The target, a DUF2887 domain-containing protein: MKTDKWFYKLFLLQPGMLAELIPGVDAHWQFSYSAQVIKETEFDFDGIFTPVTDDPTVPIVFAEVQMQTEKNFYRRFFAEIFLYLKQYEVNRPWKGLLILPSRGYNVGAELPYRELLERRVTRLYLTDLRERQNLSPI

The starting design, a 73-residue minibinder: PPPTYVETFLMLLRQMWKIIAKENREKKKAKKAGDKKEVKRVERKANKKKEQADRDYDRALAEQKEYLARAAQ

Predicted starting complex, target first:
Amino acid sequence: MKTDKWFYKLFLLQPGMLAELIPGVDAHWQFSYSAQVIKETEFDFDGIFTPVTDDPTVPIVFAEVQMQTEKNFYRRFFAEIFLYLKQYEVNRPWKGLLILPSRGYNVGAELPYRELLERRVTRLYLTDLRERQNLSPI
Amino acid sequence: PPPTYVETFLMLLRQMWKIIAKENREKKKAKKAGDKKEVKRVERKANKKKEQADRDYDRALAEQKEYLARAAQ
């Protein structure tokens, strides 16, 4: 699936895109985009948004779209984040963005990650999002 | 006005999920029936729809870009 390419095309057209997706992200914060494969674990993200500024309050953002059921998704997702923070010696806050099909979508055990999910991760559910229904010219 | 860039992205993801969900349901039914030809047909149909959704995304982004360029004049 081409989710990293779709993130990248969106980012090129709207570099401030995260402010519309994640509460608390400032529209004026500037990011660079990358997608990384961590060979030793074969983990990857759909996007890693790294602040271009040295302002230590601006977070690095890890983004993933998961459209398949996955028994170990949260384990993999957080393992990838913490491995990245270690390997690149990241010394700034971080946030997660997860785009999932629905609230009932089984992506595995949540309990070990509850506080991280509540405090650091924005979960967007595609069934909760409304398409733009009235696109007529007005 | 056309959907914004973020709206277009989310609409694509929702469309993609609908395609994947339908593919999974049809493949499960075909596998339960032991119909290997139907499994392949379902996969090909889903892939065609995914490719179309990808092209529609590019077109929608281009349309929004053109709209914004005209609005800026």
């Amino acid at each position: 699936m081409k989710t990293d390419k779709w993130f990248y095309k969106l980012f090129l057209l709207q570099p401030g895109m995260l402010a519309e997706l994640i509460p608390g992200v400032d529209a004026h914060w500037q990011f660079s985009y990358s997608a990384q494969v961590i060979k030793e674990t074969e983990f990857d993200f759909d996007g890693i948004f790294t602040p271009v500024t040295d302002d230590p309050t601006v977070p690095i953002v890890f983004a993933e779209v998961q459209m398949q059921t996955e028994k170990n998704f949260y384990r993999r997702f957080f393992a990838e984040i913490f491995l990245y923070l270690k390997q690149y010696e990241v010394n700034r806050p971080w946030k997660g963005l997860l785009i999932l099909p629905s609230r009932g979508y089984n992506v595995g055990a949540e309990l070990p990650y509850r506080e991280l999910l509540e405090r650091r991760v924005t979960r967007l559910y595609l069934t909760d999002l409304r398409e733009r229904q009235n696109l007529s010219p007005i | 006005p056309p959907p914004t860039y973020v709206e277009t992205f989310l609409m694509l993801l929702r469309q993609m999920w609908k395609i994947i969900a339908k593919e999974n349901r049809e493949k499960k039914k075909a596998k339960k029936a032991g119909d290997k030809k139907e499994v392949k047909r379902v996969e090909r149909k889903a892939n065609k729809k995914k490719e179309q959704a990808d092209r529609d995304y590019d077109r929608a982004l281009a349309e929004q870009k053109e709209y914004l360029a005209r609005a800026a004049q």

The site has a hydrophobic middle, formed by target W6, F7, V65, M67, I99 and L126, with positive charges nearby at target K2, K9 and R130. The binder lays its first helix across the middle, while its second helix meets target K2, W6, K9 and L13.

Nothing here is measured: every structure and every effect on binding is a prediction. Each round makes swaps in the template, the best design so far. Residues belong to the binder unless marked as the target's.

## Round 1: P2I+L10M+L13D+R14N

Loop residue P2 has no steady partner. In the first helix, L10 touches target L21 and L129, L13 sits in the hydrophobic middle, and R14 hydrogen-bonds to the backbone of target L129. Is this variant an upgrade or a downgrade?

Prediction: A large downgrade. No reliable pose emerges. Burying aspartate's charge at position 13 is a likely cause, though the four swaps cannot be separated.

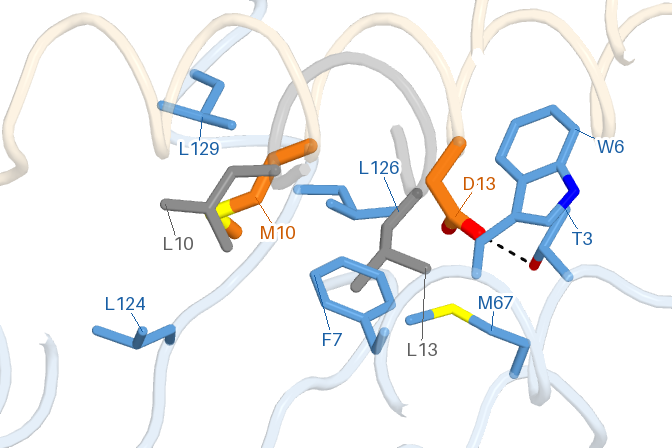
L13D and L10M near target W6, M67 and L129, with old side chains gray, new ones orange and target residues blue. Throughout, dashed lines are the polar contacts of just the one model drawn; the description keeps to bonds found in a majority of the models.

## Round 2: E7D+K18Q

On the first helix, E7 has no steady contact and K18 grazes target E131. How would you rate the pair: helps, hurts, or neutral?

Prediction: Neutral, so the template stays. D7 forms a salt bridge with target R132, which may bring little because water competes for exposed charges.

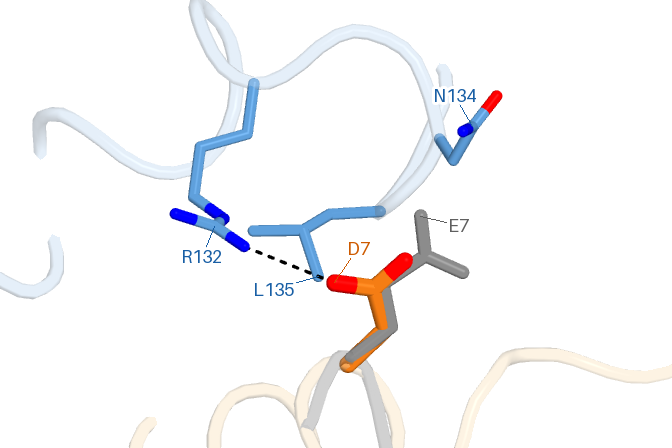
E7D beside target R132, N134 and L135.

## Round 3: L13N+Q15R

L13 nestles among target W6, V65, M67, I99 and L126, while Q15 has no regular partner. Is binding lower or higher after these swaps?

Prediction: Much lower. The binder cannot be placed with confidence. Asparagine is uncharged, so polarity alone may be unwelcome at position 13, although Q15R could contribute.

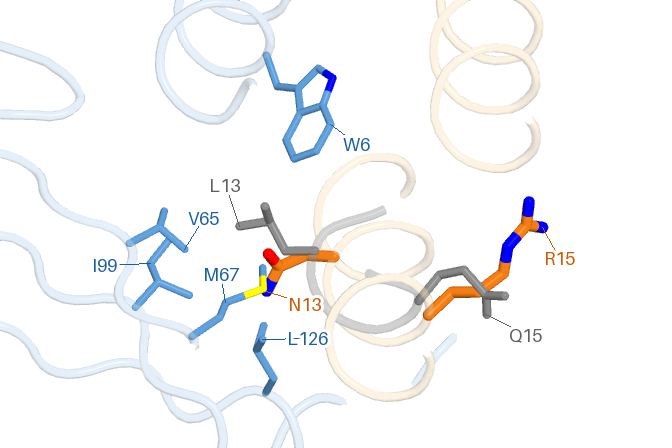
L13N and Q15R, laid onto the template's pose, with target W6, M67 and I99.

## Round 4: M11E+R14Y+M16L+E51D

M11 brushes target E131, R14 bonds to the backbone of target L129, and M16 rests on target M1, W6 and M67. E51, in the second helix, has no steady contact. Is this set deleterious to binding?

Prediction: No, it is advantageous, and it becomes the template. E11 forms a salt bridge with target R130, and Y14 lies against target L126 and R130. L16 keeps methionine's partners, and D51 remains free. The new charge pair and ring packing plausibly outweigh losses such as the bridge from D54 to target K2, but no single swap can claim the gain.

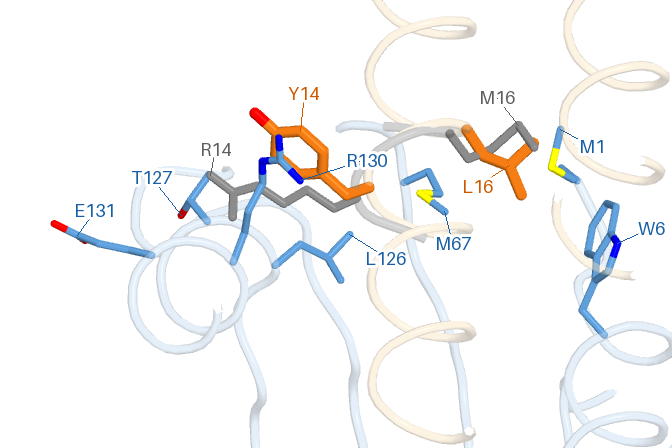
R14Y and M16L with target W6, M67, L126 and R130.

## Round 5: E7R+L13K

E7 just reaches target Q133, and L13 contacts target T3, V65, M67, I99 and L126. For binding, is this an upgrade or a downgrade?

Prediction: A downgrade. K13 finds a salt bridge with target D4, but the binder shifts and F9 loses target W6 and F7. Accommodating the charge seems to cost hydrophobic packing.

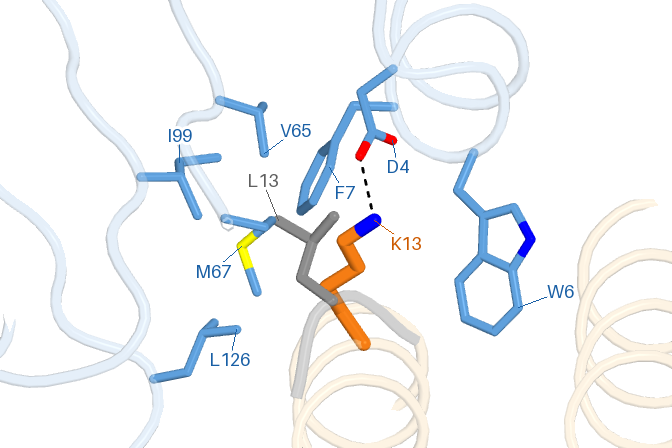
L13K among target D4, W6, F7, M67 and L126.

## Round 6: E7R+L61Y

E7 again starts at the edge of target Q133, while L61, in the second helix, leans on target L13. Does the pair help, hurt, or do neither?

Prediction: It hurts. Y61 adds contact with target K9, but R7 only skims the surface and E11 loses its bridge to target R130. That loss may matter, and either swap could be responsible.

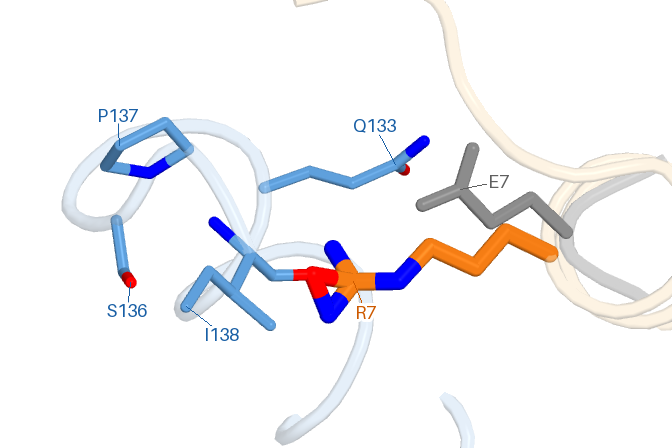
E7R near target Q133, S136 and P137.

## Round 7: N24Q

N24, farther along the first helix, lightly touches target Q68. Is binding lower or higher with a longer amide?

Prediction: Neither; it is essentially the same, and the swap is dropped. Q24 meets target Q68 just as faintly, so the extra reach apparently offers nothing.

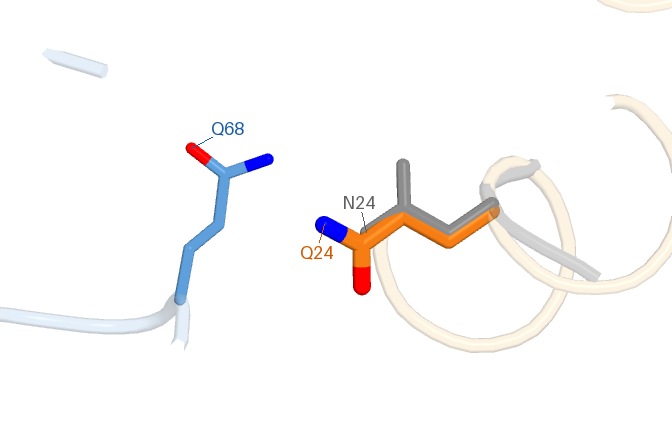
N24Q beside target Q68.

## Round 8: L12V+Y57F

L12 touches target W6 from the first helix. From the second, Y57 lies against target W6 and K9 and hydrogen-bonds to that tryptophan's backbone. Is trimming both side chains deleterious?

Prediction: No, it is advantageous, and both swaps enter the template. V12 and F57 keep their packing partners, so the hydroxyl's bond looks dispensable. Elsewhere, L13 regains target W6, N24 hydrogen-bonds to target Q68, and D51 pairs with target K2. Together, the smaller residues may let the helices settle more favorably.

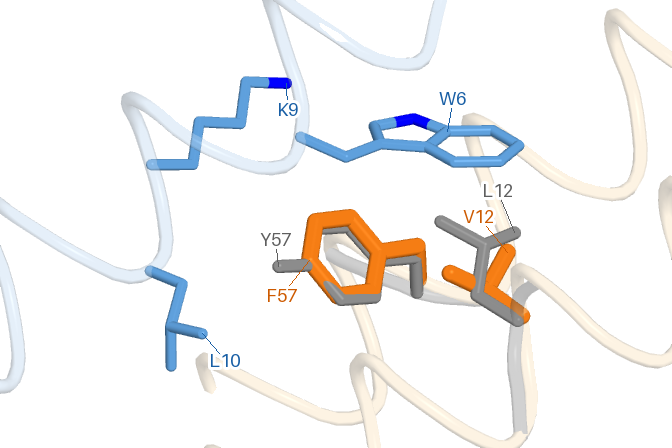
Y57F and L12V with target W6, K9 and L10.

## Round 9: E11M+Y14F+L16M+D54E

E11 pairs with target R130, Y14 covers target L126 and R130, and L16 touches target W6 and M67. D54 bridges to target K2, K5 and K9 and hydrogen-bonds to target W6. Upgrade or downgrade?

Prediction: A large downgrade. M11 and F14 contact target L135 instead of target R130, and M16 trades target M67 for target M1. E54 keeps only the bridge to target K9, and D51 loses its own. The thinning of charge pairs in both helices probably contributes.

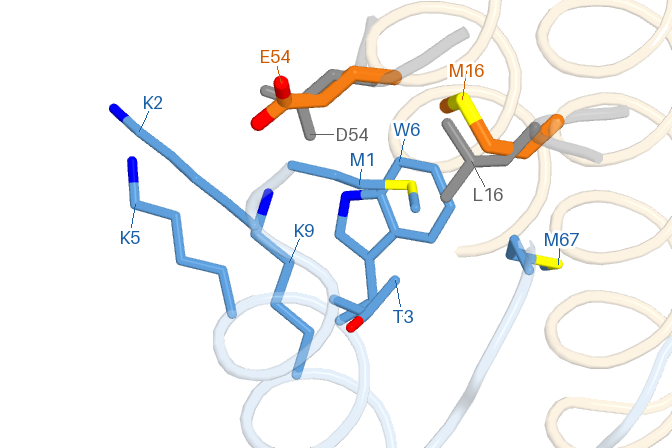
D54E and L16M with target K2, K5, W6, K9 and M67.

## Round 10: V12I+K65G

V12 rests on target W6, and K65, in the second helix, grazes target L13. What is your rating: helps, hurts, or neutral?

Prediction: It hurts badly. I12 still touches target W6, G65 has no partner, and D51 and D54 lose salt bridges. Flexible glycine may weaken the second helix, or isoleucine may alter the fit around the tryptophan.

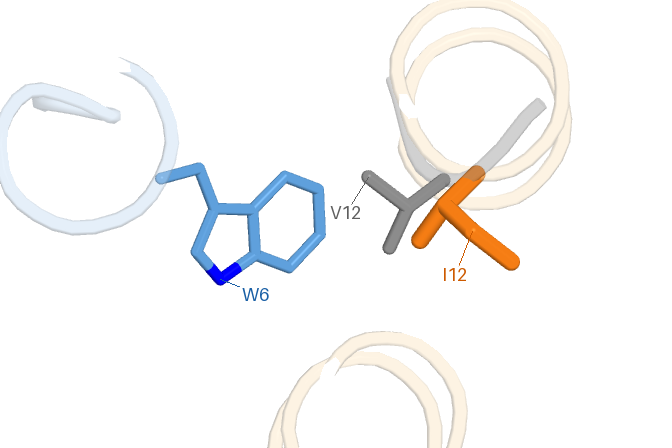
V12I beside target W6.

## Round 11: Q64R

Q64 sits in the second helix with no lasting contact to the target. Is binding lower or higher with arginine there?

Prediction: Higher, and R64 joins the template. It makes no steady contact either, so the contacts leave this gain unexplained.

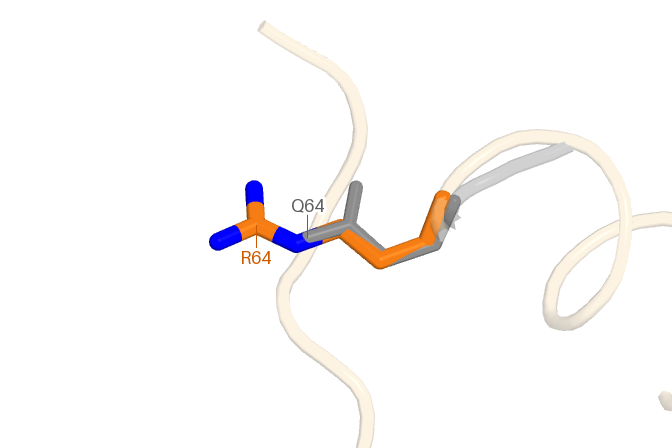
Q64R, with no target residue close enough to draw.

## Round 12: F57M

The ring of F57 lies against target W6 and K9. Is methionine in its place deleterious to binding?

Prediction: Yes, strongly. M57 keeps target W6 but loses target K9. Tyrosine and phenylalanine both reach the two, which suggests that this spot needs a broad, rigid ring and that hydrophobicity alone is insufficient.

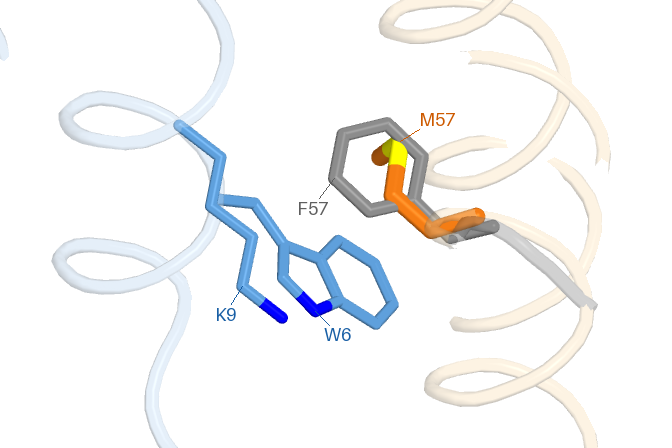
F57M with target W6 and K9.

## Round 13: L10Q+L13K

Binder L10 touches target L129, and binder L13 occupies the hydrophobic middle one turn later. Is this variant an upgrade or a downgrade?

Prediction: A steep downgrade, with no dependable pose. K13 still allows a shifted pose in round 5, so making a second leucine polar may remove the packing needed to tolerate it, though the templates also differ.

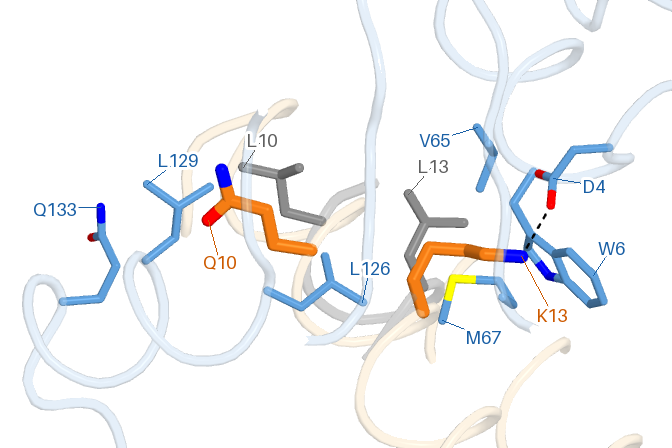
L13K and L10Q with target D4, W6, M67, L126 and L129.

## Round 14: F9V+E11W+D51E+L61Y

F9 fits among target W6, F7, L10 and I99. E11 and D51 pair with target R130 and K2 respectively, and L61 touches target L13. Does the set help, hurt, or change nothing?

Prediction: It hurts greatly, and the binder's placement becomes uncertain. Removing the well-surrounded ring of F9 is one suspect and losing the charge of E11 another, but the blame cannot be assigned.

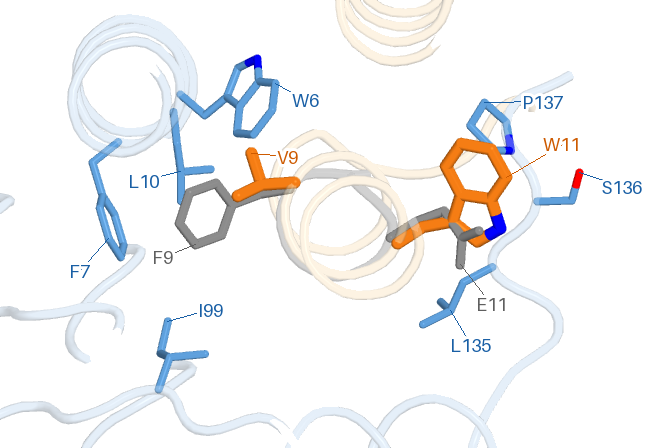
F9V and E11W with target W6, F7, I99 and L135.

## Round 15: K50Q+L61F

Along the second helix, K50 skims target K2 and L61 meets target L13. Is binding lower or higher afterward?

Prediction: Far lower. Q50 remains marginal, while F61 spreads over target K9, L10 and L13, and V6 loses target L10. The ring may crowd the first helix. That would fit the poor showing of both Y61 variants, though position 61 never changes alone.

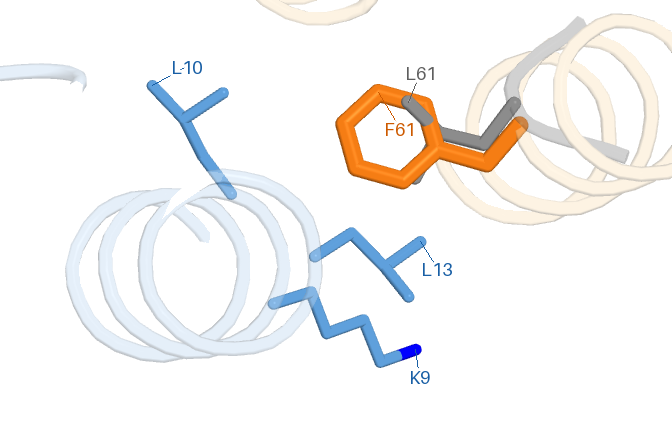
L61F with target K9, L10 and L13.

## Round 16: L16R+L61I

L16 contacts target W6 and M67, and L61 rests on target L13. Is this pair deleterious to binding?

Prediction: Yes, severely. R16 loses target M67, while I61 keeps its partner. A charge beside the hydrophobic middle seems the likelier problem, though isoleucine also suits a helix less well than leucine.

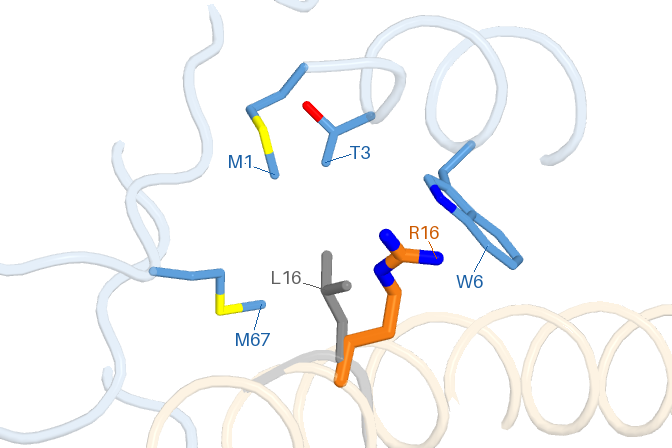
L16R near target M1, T3, W6 and M67.

## Round 17: E11K

E11 holds a salt bridge with target R130. Is reversing its charge an upgrade or a downgrade?

Prediction: A downgrade. The bridge disappears, and K11 merely brushes target L135. Because this swap comes alone, it supports the inference that an acid opposite the arginine is useful.

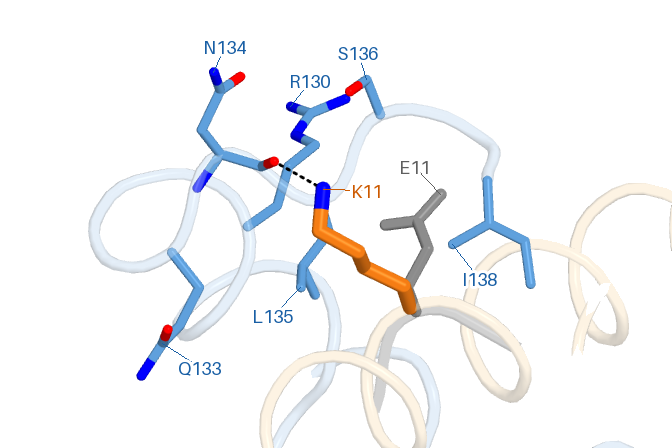
E11K near target R130 and L135.

## Round 18: L10M+Y14W+K50W+D58M

L10 touches target L129, Y14 covers target L126 and R130, K50 grazes target K2, and D58 pairs with target K9. How do you rate these larger side chains: helpful, harmful, or neutral?

Prediction: Very harmful. M10 adds target I99, W14 adds target T127, and W50 settles on target K2. However, M58 touches target K9 without a salt bridge, and binder L13 loses target M67. The added bulk probably fails to repay the lost charge pair and disturbed central packing.

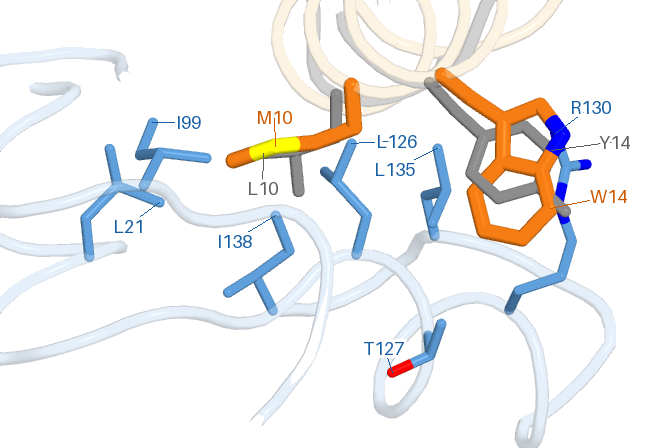
L10M and Y14W with target I99, L126, T127 and R130.

## What does this target want?

The best design carries M11E+L12V+R14Y+M16L+E51D+Y57F+Q64R, from rounds 4, 8 and 11. It is predicted to bind far better than the start, through a confidently modelled interface.

Its sequence: PPPTYVETFLEVLYQLWKIIAKENREKKKAKKAGDKKEVKRVERKANKKKDQADRDFDRALAERKEYLARAAQ

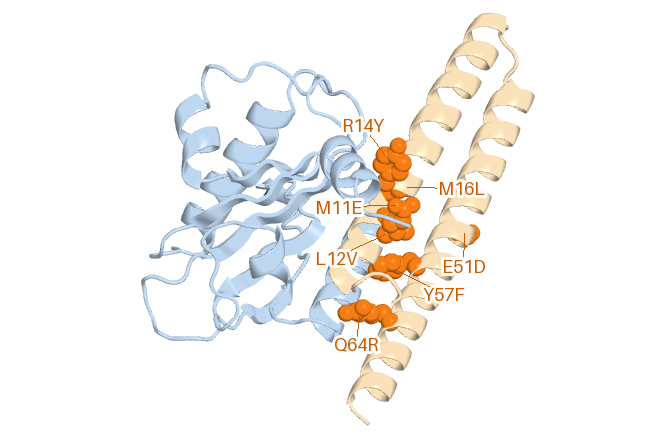
The whole final complex, with the target pale blue, the binder pale orange and side chains that differ from the start as orange spheres.

The predictions favor a hydrophobic face on the first helix, with F9 and L13 in the middle of the site and L10, V12, Y14, L16 and W17 around them. On the second helix they favor an aromatic ring at 57, against target W6 and K9, and leucine at 61.

Around that face they favor acids: E11 for target R130, D51 and D54 for target K2, and D58 for target K9. Single swaps support E11, F57 and, for no visible reason, R64. The other preferences rest on contacts or combined swaps.

The predictions argue against polar or charged residues at 13, lysine at 11 and methionine at 57. More tentatively, they disfavor shrinking F9, arginine at 16, rings at 61, glycine at 65, and added bulk that comes at the cost of existing packing or salt bridges.